# Nanobody substitutions against PTS glucose transporter subunit IIA

The target is PTS glucose transporter subunit IIA from Erysipelotrichales, possibly a single domain of it.

Target sequence: MFKFLKNKSKKKILAPSEGYLMDLKSSKDELFSQKTLGDGFYIKMSDDKVYSPINGVVVSVFPTNHAFCIKGHNGEEIMVHIGVDTNLLNNGVIESKFKKGDEISEGDLLAEINLEEFKRLRIDAEVYVFILNNLEIDKDYRNDKSYVYDGDCILEMKE

Starting nanobody, numbered sequentially rather than by an antibody scheme: QVQLQESGGGLVQPGGSLRLSCAASGDTSGLLLMGWYRQSPGKQRELVATIFFAGATNHVYSVKGRFTISRENAKNAWYLQMNSLKPEDTGVYYCHAADFNLKQSWGQGTQVTVSS

The predicted pose of the binder on its target:
């Protein structure tokens, strides 16, 4: 029993990308900034790779790979959303090997974006993480405008 | 395109209950979230509760524990059960949906009045 409590790590939400971590209030999208999708954060990406912030199962993939819903094994329900003003991204701009039903581990390469196409389409290279259910935060490491690396722990959720 | 129609509003005494219903028609296969907003006189429209396509729910603090959002996929409907109503809950309640491209749809609104 004692070992299980020690090995039962907290529900961690990791940074999905390298870049500048931002408070949701700064988002230009009203649904995001008003937390209609829940609490979370976003990153102004410095790289073209998006990694899974949790361990779980992919329960939805949006048609152009611009968003993924992942259900964590401990009840976390999150969305990873890539970009804002994504009015009909073309296929191939965001690539992913993951589909509905796939297992995914934190740190797995979830998606890869074509930064030149984002620039051409005038879409900011930003990745959002939303906590879709009412989980309480235990430890909050969010520091607005700080630089983070993919895999850095940003939030620990209460069990 | 999704069309939304609310029902179930009315006049209720403090401490009472109401259940709001939202019926969705049109292409409902692409909905990411469904929810409720409300607008009190002289105030901006505010979020009340959201239910996501995968079942997650989120309620604002002022209604948490009193209001419960739920859905019935077979009927393309979602509901707001409102218990322990207070005068400050008075307002027009709008059902709301957004698709996976974040395109929003709104109902026409239903009046909820909590008064003696």
């Amino acid at each position: 029993m004692f070992k299980f409590l020690k090995n039962k790590s907290k529900k961690k939400i990791l940074a999905p990308s390298e870049g500048y971590l931002m408070d949701l209030k700064s988002s230009k999208d009203e649904l995001f900034s008003q937390k209609t999708l829940g609490d979370g954060f976003y990153i102004k990406m410095s790289d073209d790779k998006v990694y899974s912030p949790i361990n779980g199962v992919v329960v939805s993939v949006f048609p152009t790979n611009h968003a993924f819903c992942i259900k964590g094994h401990n009840g976390e329900e999150i969305m990873v959303h890539i970009g804002v003003d994504t009015n009909l991204l073309n296929n191939g701009v965001i690539e992913s090997k993951f589909k509905k039903g796939d297992e995914i581990s934190e740190g797995d390469l979830l998606a890869e974006i074509n930064l030149e196409e984002f620039k051409r389409l005038r879409i900011d290279a930003e990745v959002y993480v939303f906590i879709l259910n009412n989980l309480e935060i235990d430890k909050d490491y969010r520091n607005d405008k700080s630089y983070v690396y993919d895999g850095d722990c940003i939030l620990e959720m209460k069990e | 395109q999704v069309q939304l129609q609310e029902s179930g509003g009315g006049l209720v005494q403090p401490g009472g209950s109401l259940r709001l219903s939202c019926a969705a028609s049109g292409d409902t296969s692409g909905l990411l979230l469904m929810g409720w907003y409300r607008q009190s006189p002289g105030k901006q429209r505010e979020l009340v509760a959201t239910i996501f396509f995968a079942g997650a729910t989120n309620h604002v603090y002022s209604v948490k524990g009193r209001f419960t959002i739920s859905r019935e996929n077979a009927k393309n409907a979602w509901y707001l059960q409102m218990n322990s109503l207070k005068p400050e809950d008075t307002g027009v309640y709008y059902c709301h949906a957004a698709d996976f491209n974040l395109k929003q749809s709104w109902g026409q609104g239903t009046q909820v009045t909590v008064s003696s």

All structures and binding effects here are computed predictions, and none has been measured.

## Candidate 1

The first substitution is L to I at position 33, where the CDR1 leucine rests against target T36 and L37. It is predicted to weaken binding. No reliable pose emerges, so a poor fit of isoleucine's branch near the backbone is only a guess. The starting design remains the incumbent.

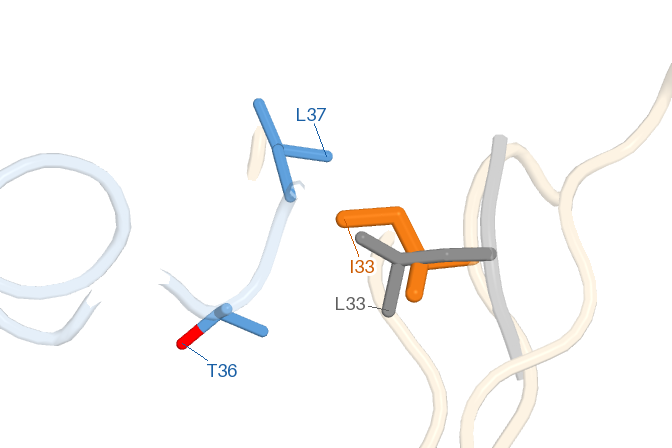
L to I at position 33 beside target T36 and L37, with the old side chain gray, the new one orange and target residues blue. Here and below, any dashes link polar atoms that lie close in one sampled model; the text goes by what most predictions agree on, which may be fewer bonds.

## Candidate 2

Next comes L to K at position 32, replacing a CDR1 contact with target F62. The candidate is inferior by the score and is dropped. Its pose is too uncertain to show why.

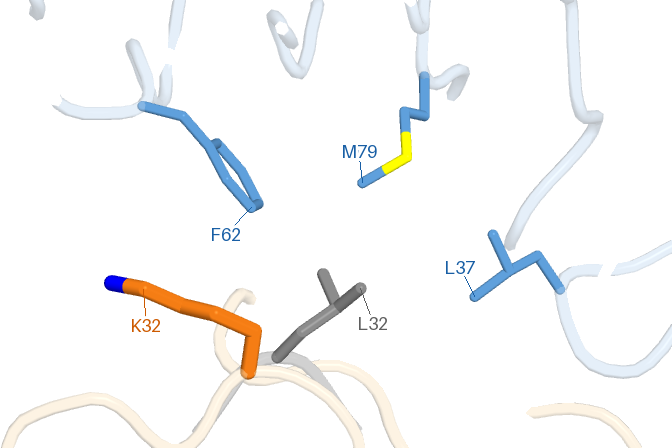
L to K at position 32, with target L37, F62 and M79.

## Candidate 3

This candidate pairs A to T at position 56 with A to Y at position 98. In CDR2, A56 lies against target E77 and L132, while A98 in CDR3 grazes target L31. The pair is predicted to be strongly deleterious and is discarded. Either larger side chain could crowd the interface, but no dependable pose is available to tell.

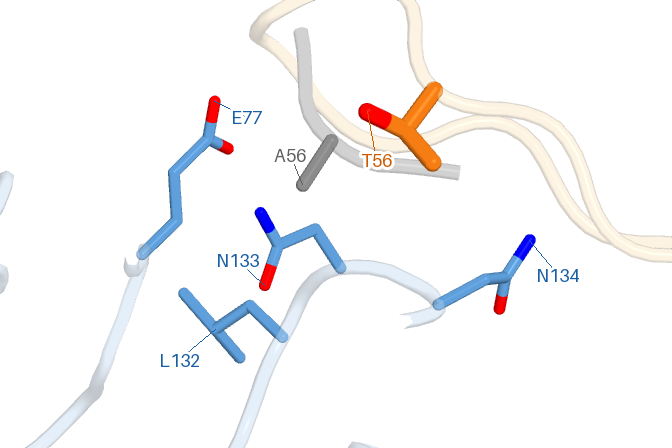
A to T at position 56, with target E77, L132, N133 and N134.

## Candidate 4

CDR1 takes L to F at position 32 and L to W at position 33. The first leucine touches target F62, the second target T36 and L37. Together the substitutions are predicted to strengthen binding, giving a new incumbent.

F32 reaches target L37, F62 and M79, while W33 keeps the leucine's partners. Binder F100 gains target P63, and binder N101 hydrogen-bonds to target T86, although binder Y37 loses its bond to target T36. The rings plausibly cover this hydrophobic patch more fully, but their contributions cannot be separated here.

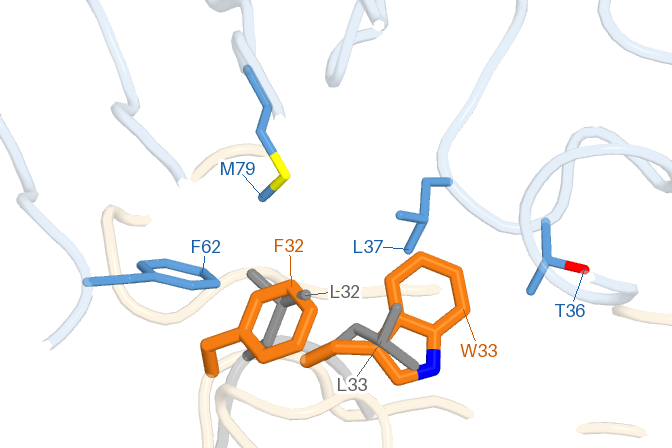
L to F at position 32 and L to W at position 33, with target T36, L37, F62 and M79.

## Candidate 5

In CDR2, A to V at position 54 enlarges a residue that only brushes target V59. The candidate is superior by the score and becomes the incumbent. Valine lightly touches target V59 and S60, so extra nonpolar surface may help, though these faint contacts explain little.

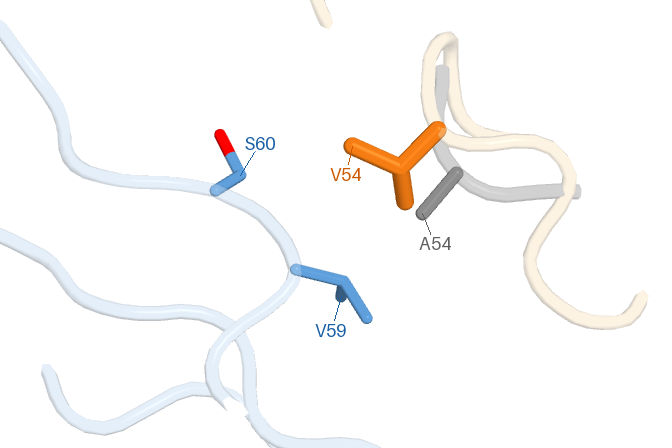
A to V at position 54, with target V59 and S60.

## Candidate 6

F to D at position 53 replaces a CDR2 ring with no persistent target contact in the incumbent. The substitution is predicted to be beneficial and is carried forward. Aspartate just reaches target S60, and framework L47 regains contact with target T36. A charged group may suit this peripheral position better than an idle hydrophobic ring.

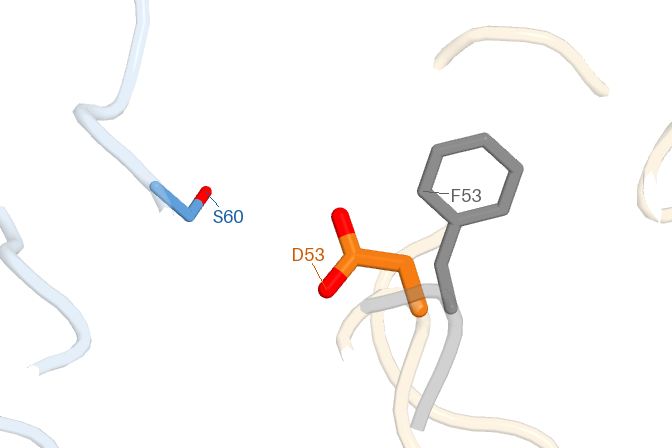
F to D at position 53, with target S60.

## Candidate 7

F to L at position 32 removes the ring lying against target L37, F62 and M79. Predicted binding weakens sharply, so F32 stays. Leucine keeps only F62, and binder N101 loses its hydrogen bond to target T86. Binder F52 picks up target M79, but this apparently does not make up for the lost coverage.

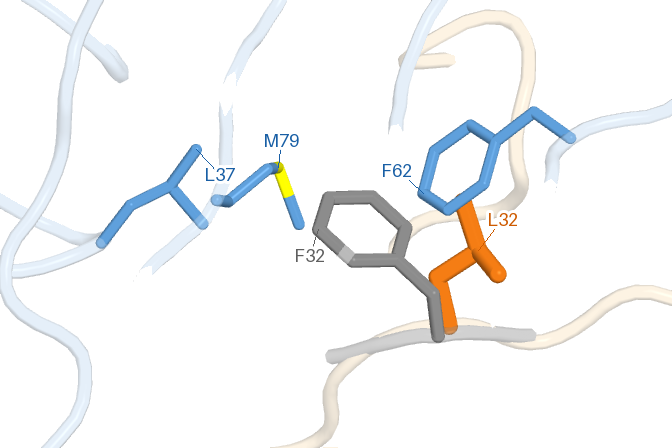
F to L at position 32, with target L37, F62 and M79.

## Candidate 8

In CDR3, N to T at position 101 alters a residue that hydrogen-bonds to target T86 and touches target N87. The change is predicted to be neutral, and the incumbent keeps N101. Threonine retains N87 without the hydrogen bond, while binder L47 leaves target T36. That bond therefore seems dispensable.

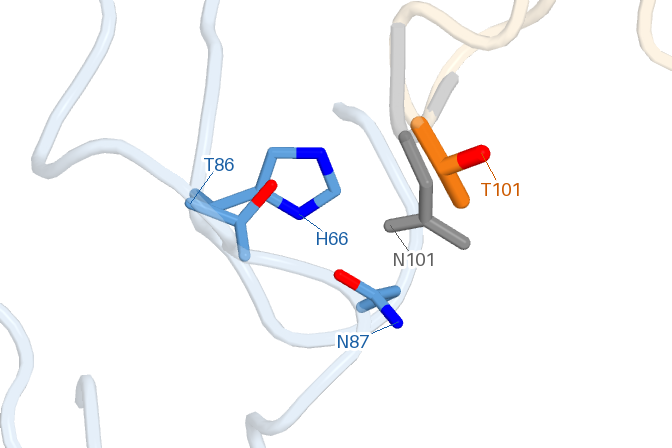
N to T at position 101, with target H66, T86 and N87.

## Candidate 9

CDR2 receives V to I at position 54 and T to P at position 57. In the incumbent, V54 sits against target V59 and C69, and T57 skims target L132, N133 and N134. By the score this candidate is far inferior, and neither substitution is kept.

I54 adds target E77 and L132, the very partners binder A56 loses. P57 makes no lasting contact, and binder L47 leaves target T36. Isoleucine may displace its neighbor, or proline may distort the backbone.

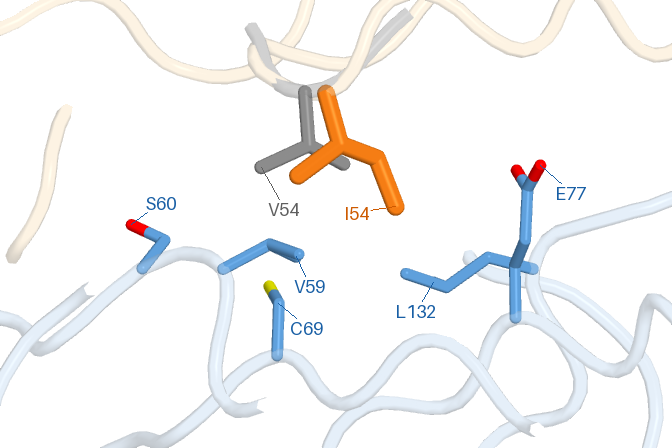
V to I at position 54, with target V59, S60, C69, E77 and L132.

## Candidate 10

F to V at position 52 shrinks a CDR2 side chain that meets target L37 and L132. This is predicted to weaken binding greatly and is rejected. Valine scarcely reaches L37, and binder L47 and A56 lose their target contacts. The ring probably fills the space between the target leucines and helps seat the loop.

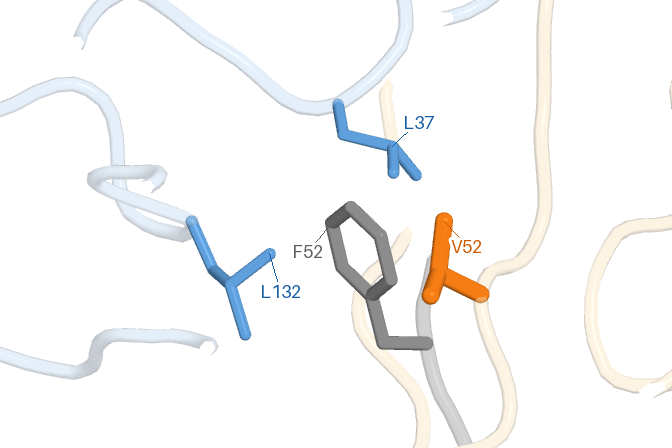
F to V at position 52, with target L37 and L132.

## Candidate 11

N to D at position 58 puts a charge on the CDR2 residue that touches and hydrogen-bonds to target N134. The predicted effect is strongly deleterious, and the incumbent stands.

D58 has no stable partner. Binder H59 gains target L132 and N133, but binder Y37, V54 and A56 lose target T36, V59 and E77, respectively. Aspartate's side chain cannot donate a hydrogen bond, which suggests that the amide matters.

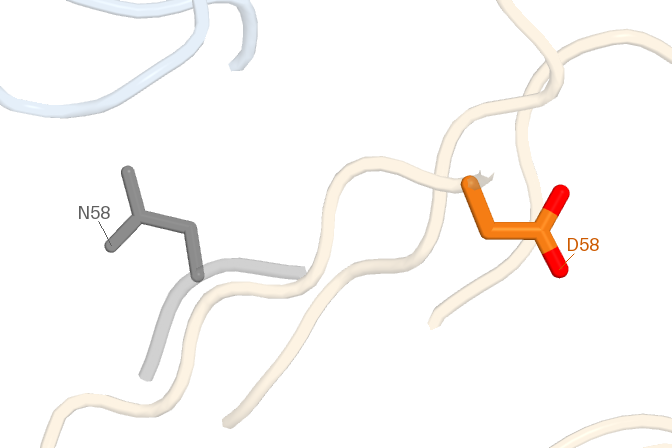
N to D at position 58, with the old binder laid onto the new pose and no target residue drawn.

## Candidate 12

F to K at position 32 exchanges the ring on target L37, F62 and M79 for a flexible, charged chain. The substitution is predicted to strengthen binding and enters the incumbent.

K32 touches only F62, but binder W33 trades target T36 for F62 and M79, and binder T50 hydrogen-bonds to the target T36 backbone. Tryptophan appears to take over the hydrophobic patch. That could explain why lysine fares differently in candidate 2, which lacks W33, though not why leucine in candidate 7 brings no such rearrangement.

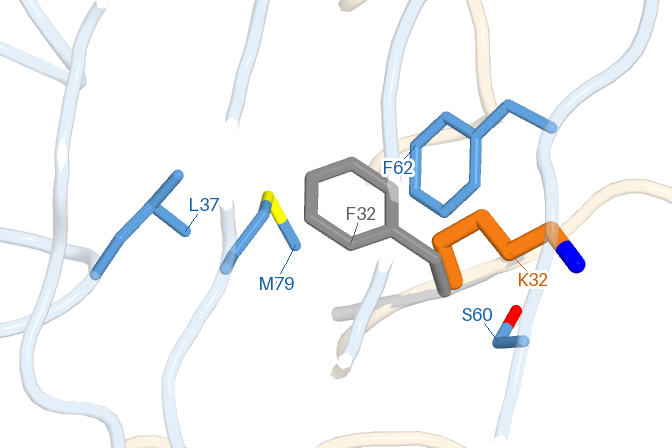
F to K at position 32, with target L37, S60, F62 and M79.

## Candidate 13

Here A to R at position 56 accompanies L to P at position 102. A56 contacts target E77 and L132, and L102 in CDR3 contacts target L31 and F32. The combination is far inferior by the score and is set aside. With no trustworthy pose, arginine's bulk and proline's backbone constraint both remain possible causes.

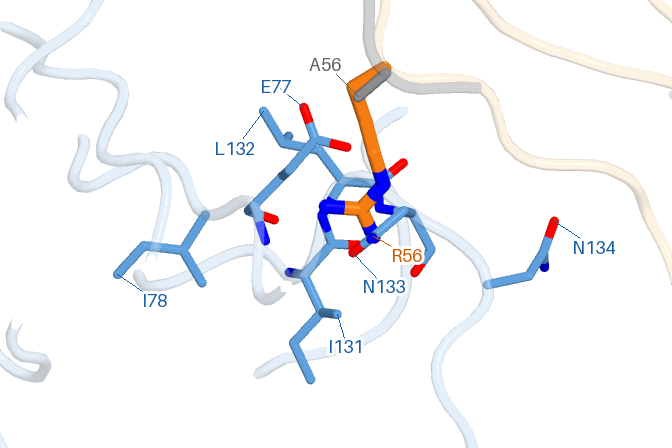
A to R at position 56, with the variant laid onto the earlier design's pose near target E77, L132 and N134.

## Candidate 14

F to Y at position 52 adds a hydroxyl to the ring now touching target L37, M79 and L132. Binding is predicted to weaken substantially, so F52 is retained. Tyrosine keeps both leucines and hydrogen-bonds to the L37 backbone, but loses M79. The new bond may not repay the cost of placing a polar group among hydrophobic residues.

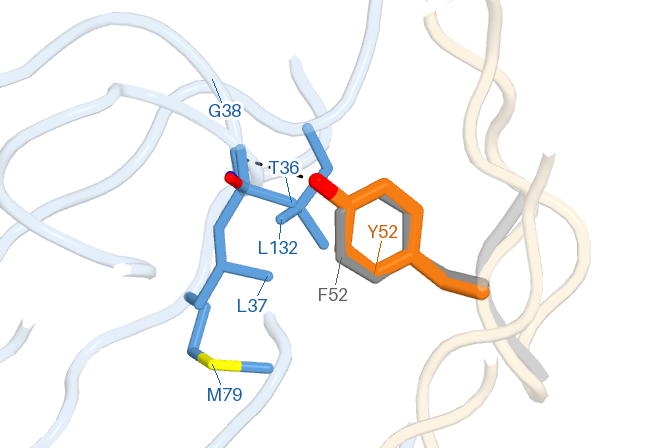
F to Y at position 52, with target T36, L37, G38, M79 and L132.

## Candidate 15

K to I at position 32 is combined with N to T at position 58. K32 touches target F62, and N58 hydrogen-bonds to target N134 and the L132 backbone. These substitutions are predicted to be highly deleterious and are not adopted.

The pose shifts, with I32 still on F62 and T58 lacking a steady contact. Binder W33 leaves target F62 and M79 for T36, and binder Y37 loses its hydrogen bond. Binder V54 reaches target F62, and binder H59 bonds to target E77. Either substitution could be responsible.

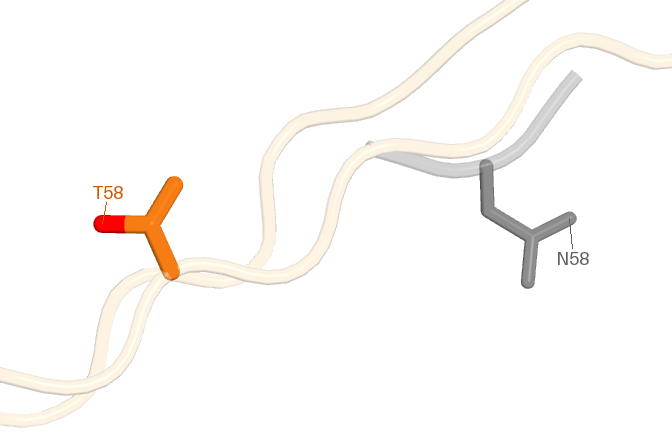
N to T at position 58, with the old binder laid onto the new pose and no target residue drawn.

## Candidate 16

N to T at position 58 is now made alone, replacing the amide bonded to target L132 and N134. It too is far inferior by the score, and N58 stays. No reliable pose results, but threonine probably cannot reproduce the amide's bonds. This substitution could suffice to explain candidate 15, leaving the effect of I32 unresolved.

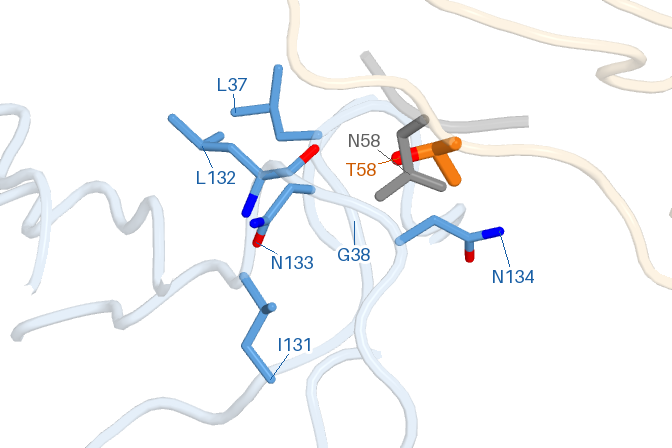
N to T at position 58, with target I131, L132, N133 and N134.

## What the predictions favor

The best design is candidate 12, carrying K32, W33, D53 and V54. It is far superior to the start by the score, and its interface is confidently predicted.

Final sequence: QVQLQESGGGLVQPGGSLRLSCAASGDTSGLKWMGWYRQSPGKQRELVATIFDVGATNHVYSVKGRFTISRENAKNAWYLQMNSLKPEDTGVYYCHAADFNLKQSWGQGTQVTVSS

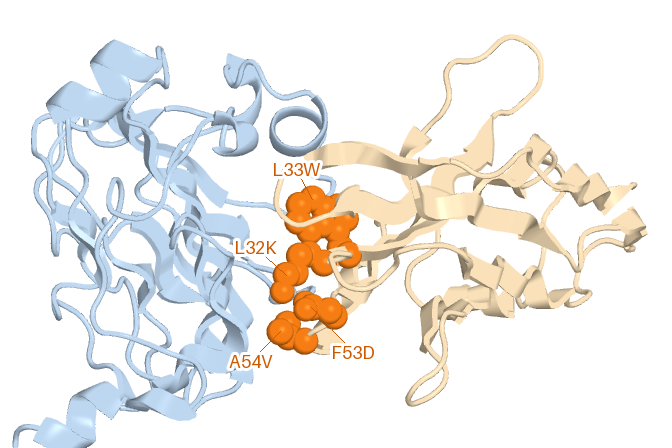
The final complex, with the target pale blue, the binder pale orange and side chains that differ from the start as orange spheres.

The predictions favor aromatic coverage of target L37, F62, M79 and L132, supplied by binder W33 and F52. Position 52 prefers phenylalanine to the smaller valine or more polar tyrosine. Position 32 depends on context, with lysine best beside W33 but disfavored in the starting design.

Binder N58 appears to be the main polar anchor, bonding to target N134 and the L132 backbone. Nearby, the predictions favor valine at 54 against target V59 and C69, and aspartate over phenylalanine at 53. Alanine is the cautious choice at 56, although larger residues there are tested only in pairs.

Binder Y37, L47 and T50 meet target T36, while F100 covers target F62 and P63. Binder L102 and Q104 rest on target L31. None of these is varied alone, and neighboring position 101 tolerates threonine.

The clearest changes to avoid are shrinking or hydroxylating F52, replacing the N58 amide with aspartate or threonine, and placing leucine at 32 beside W33.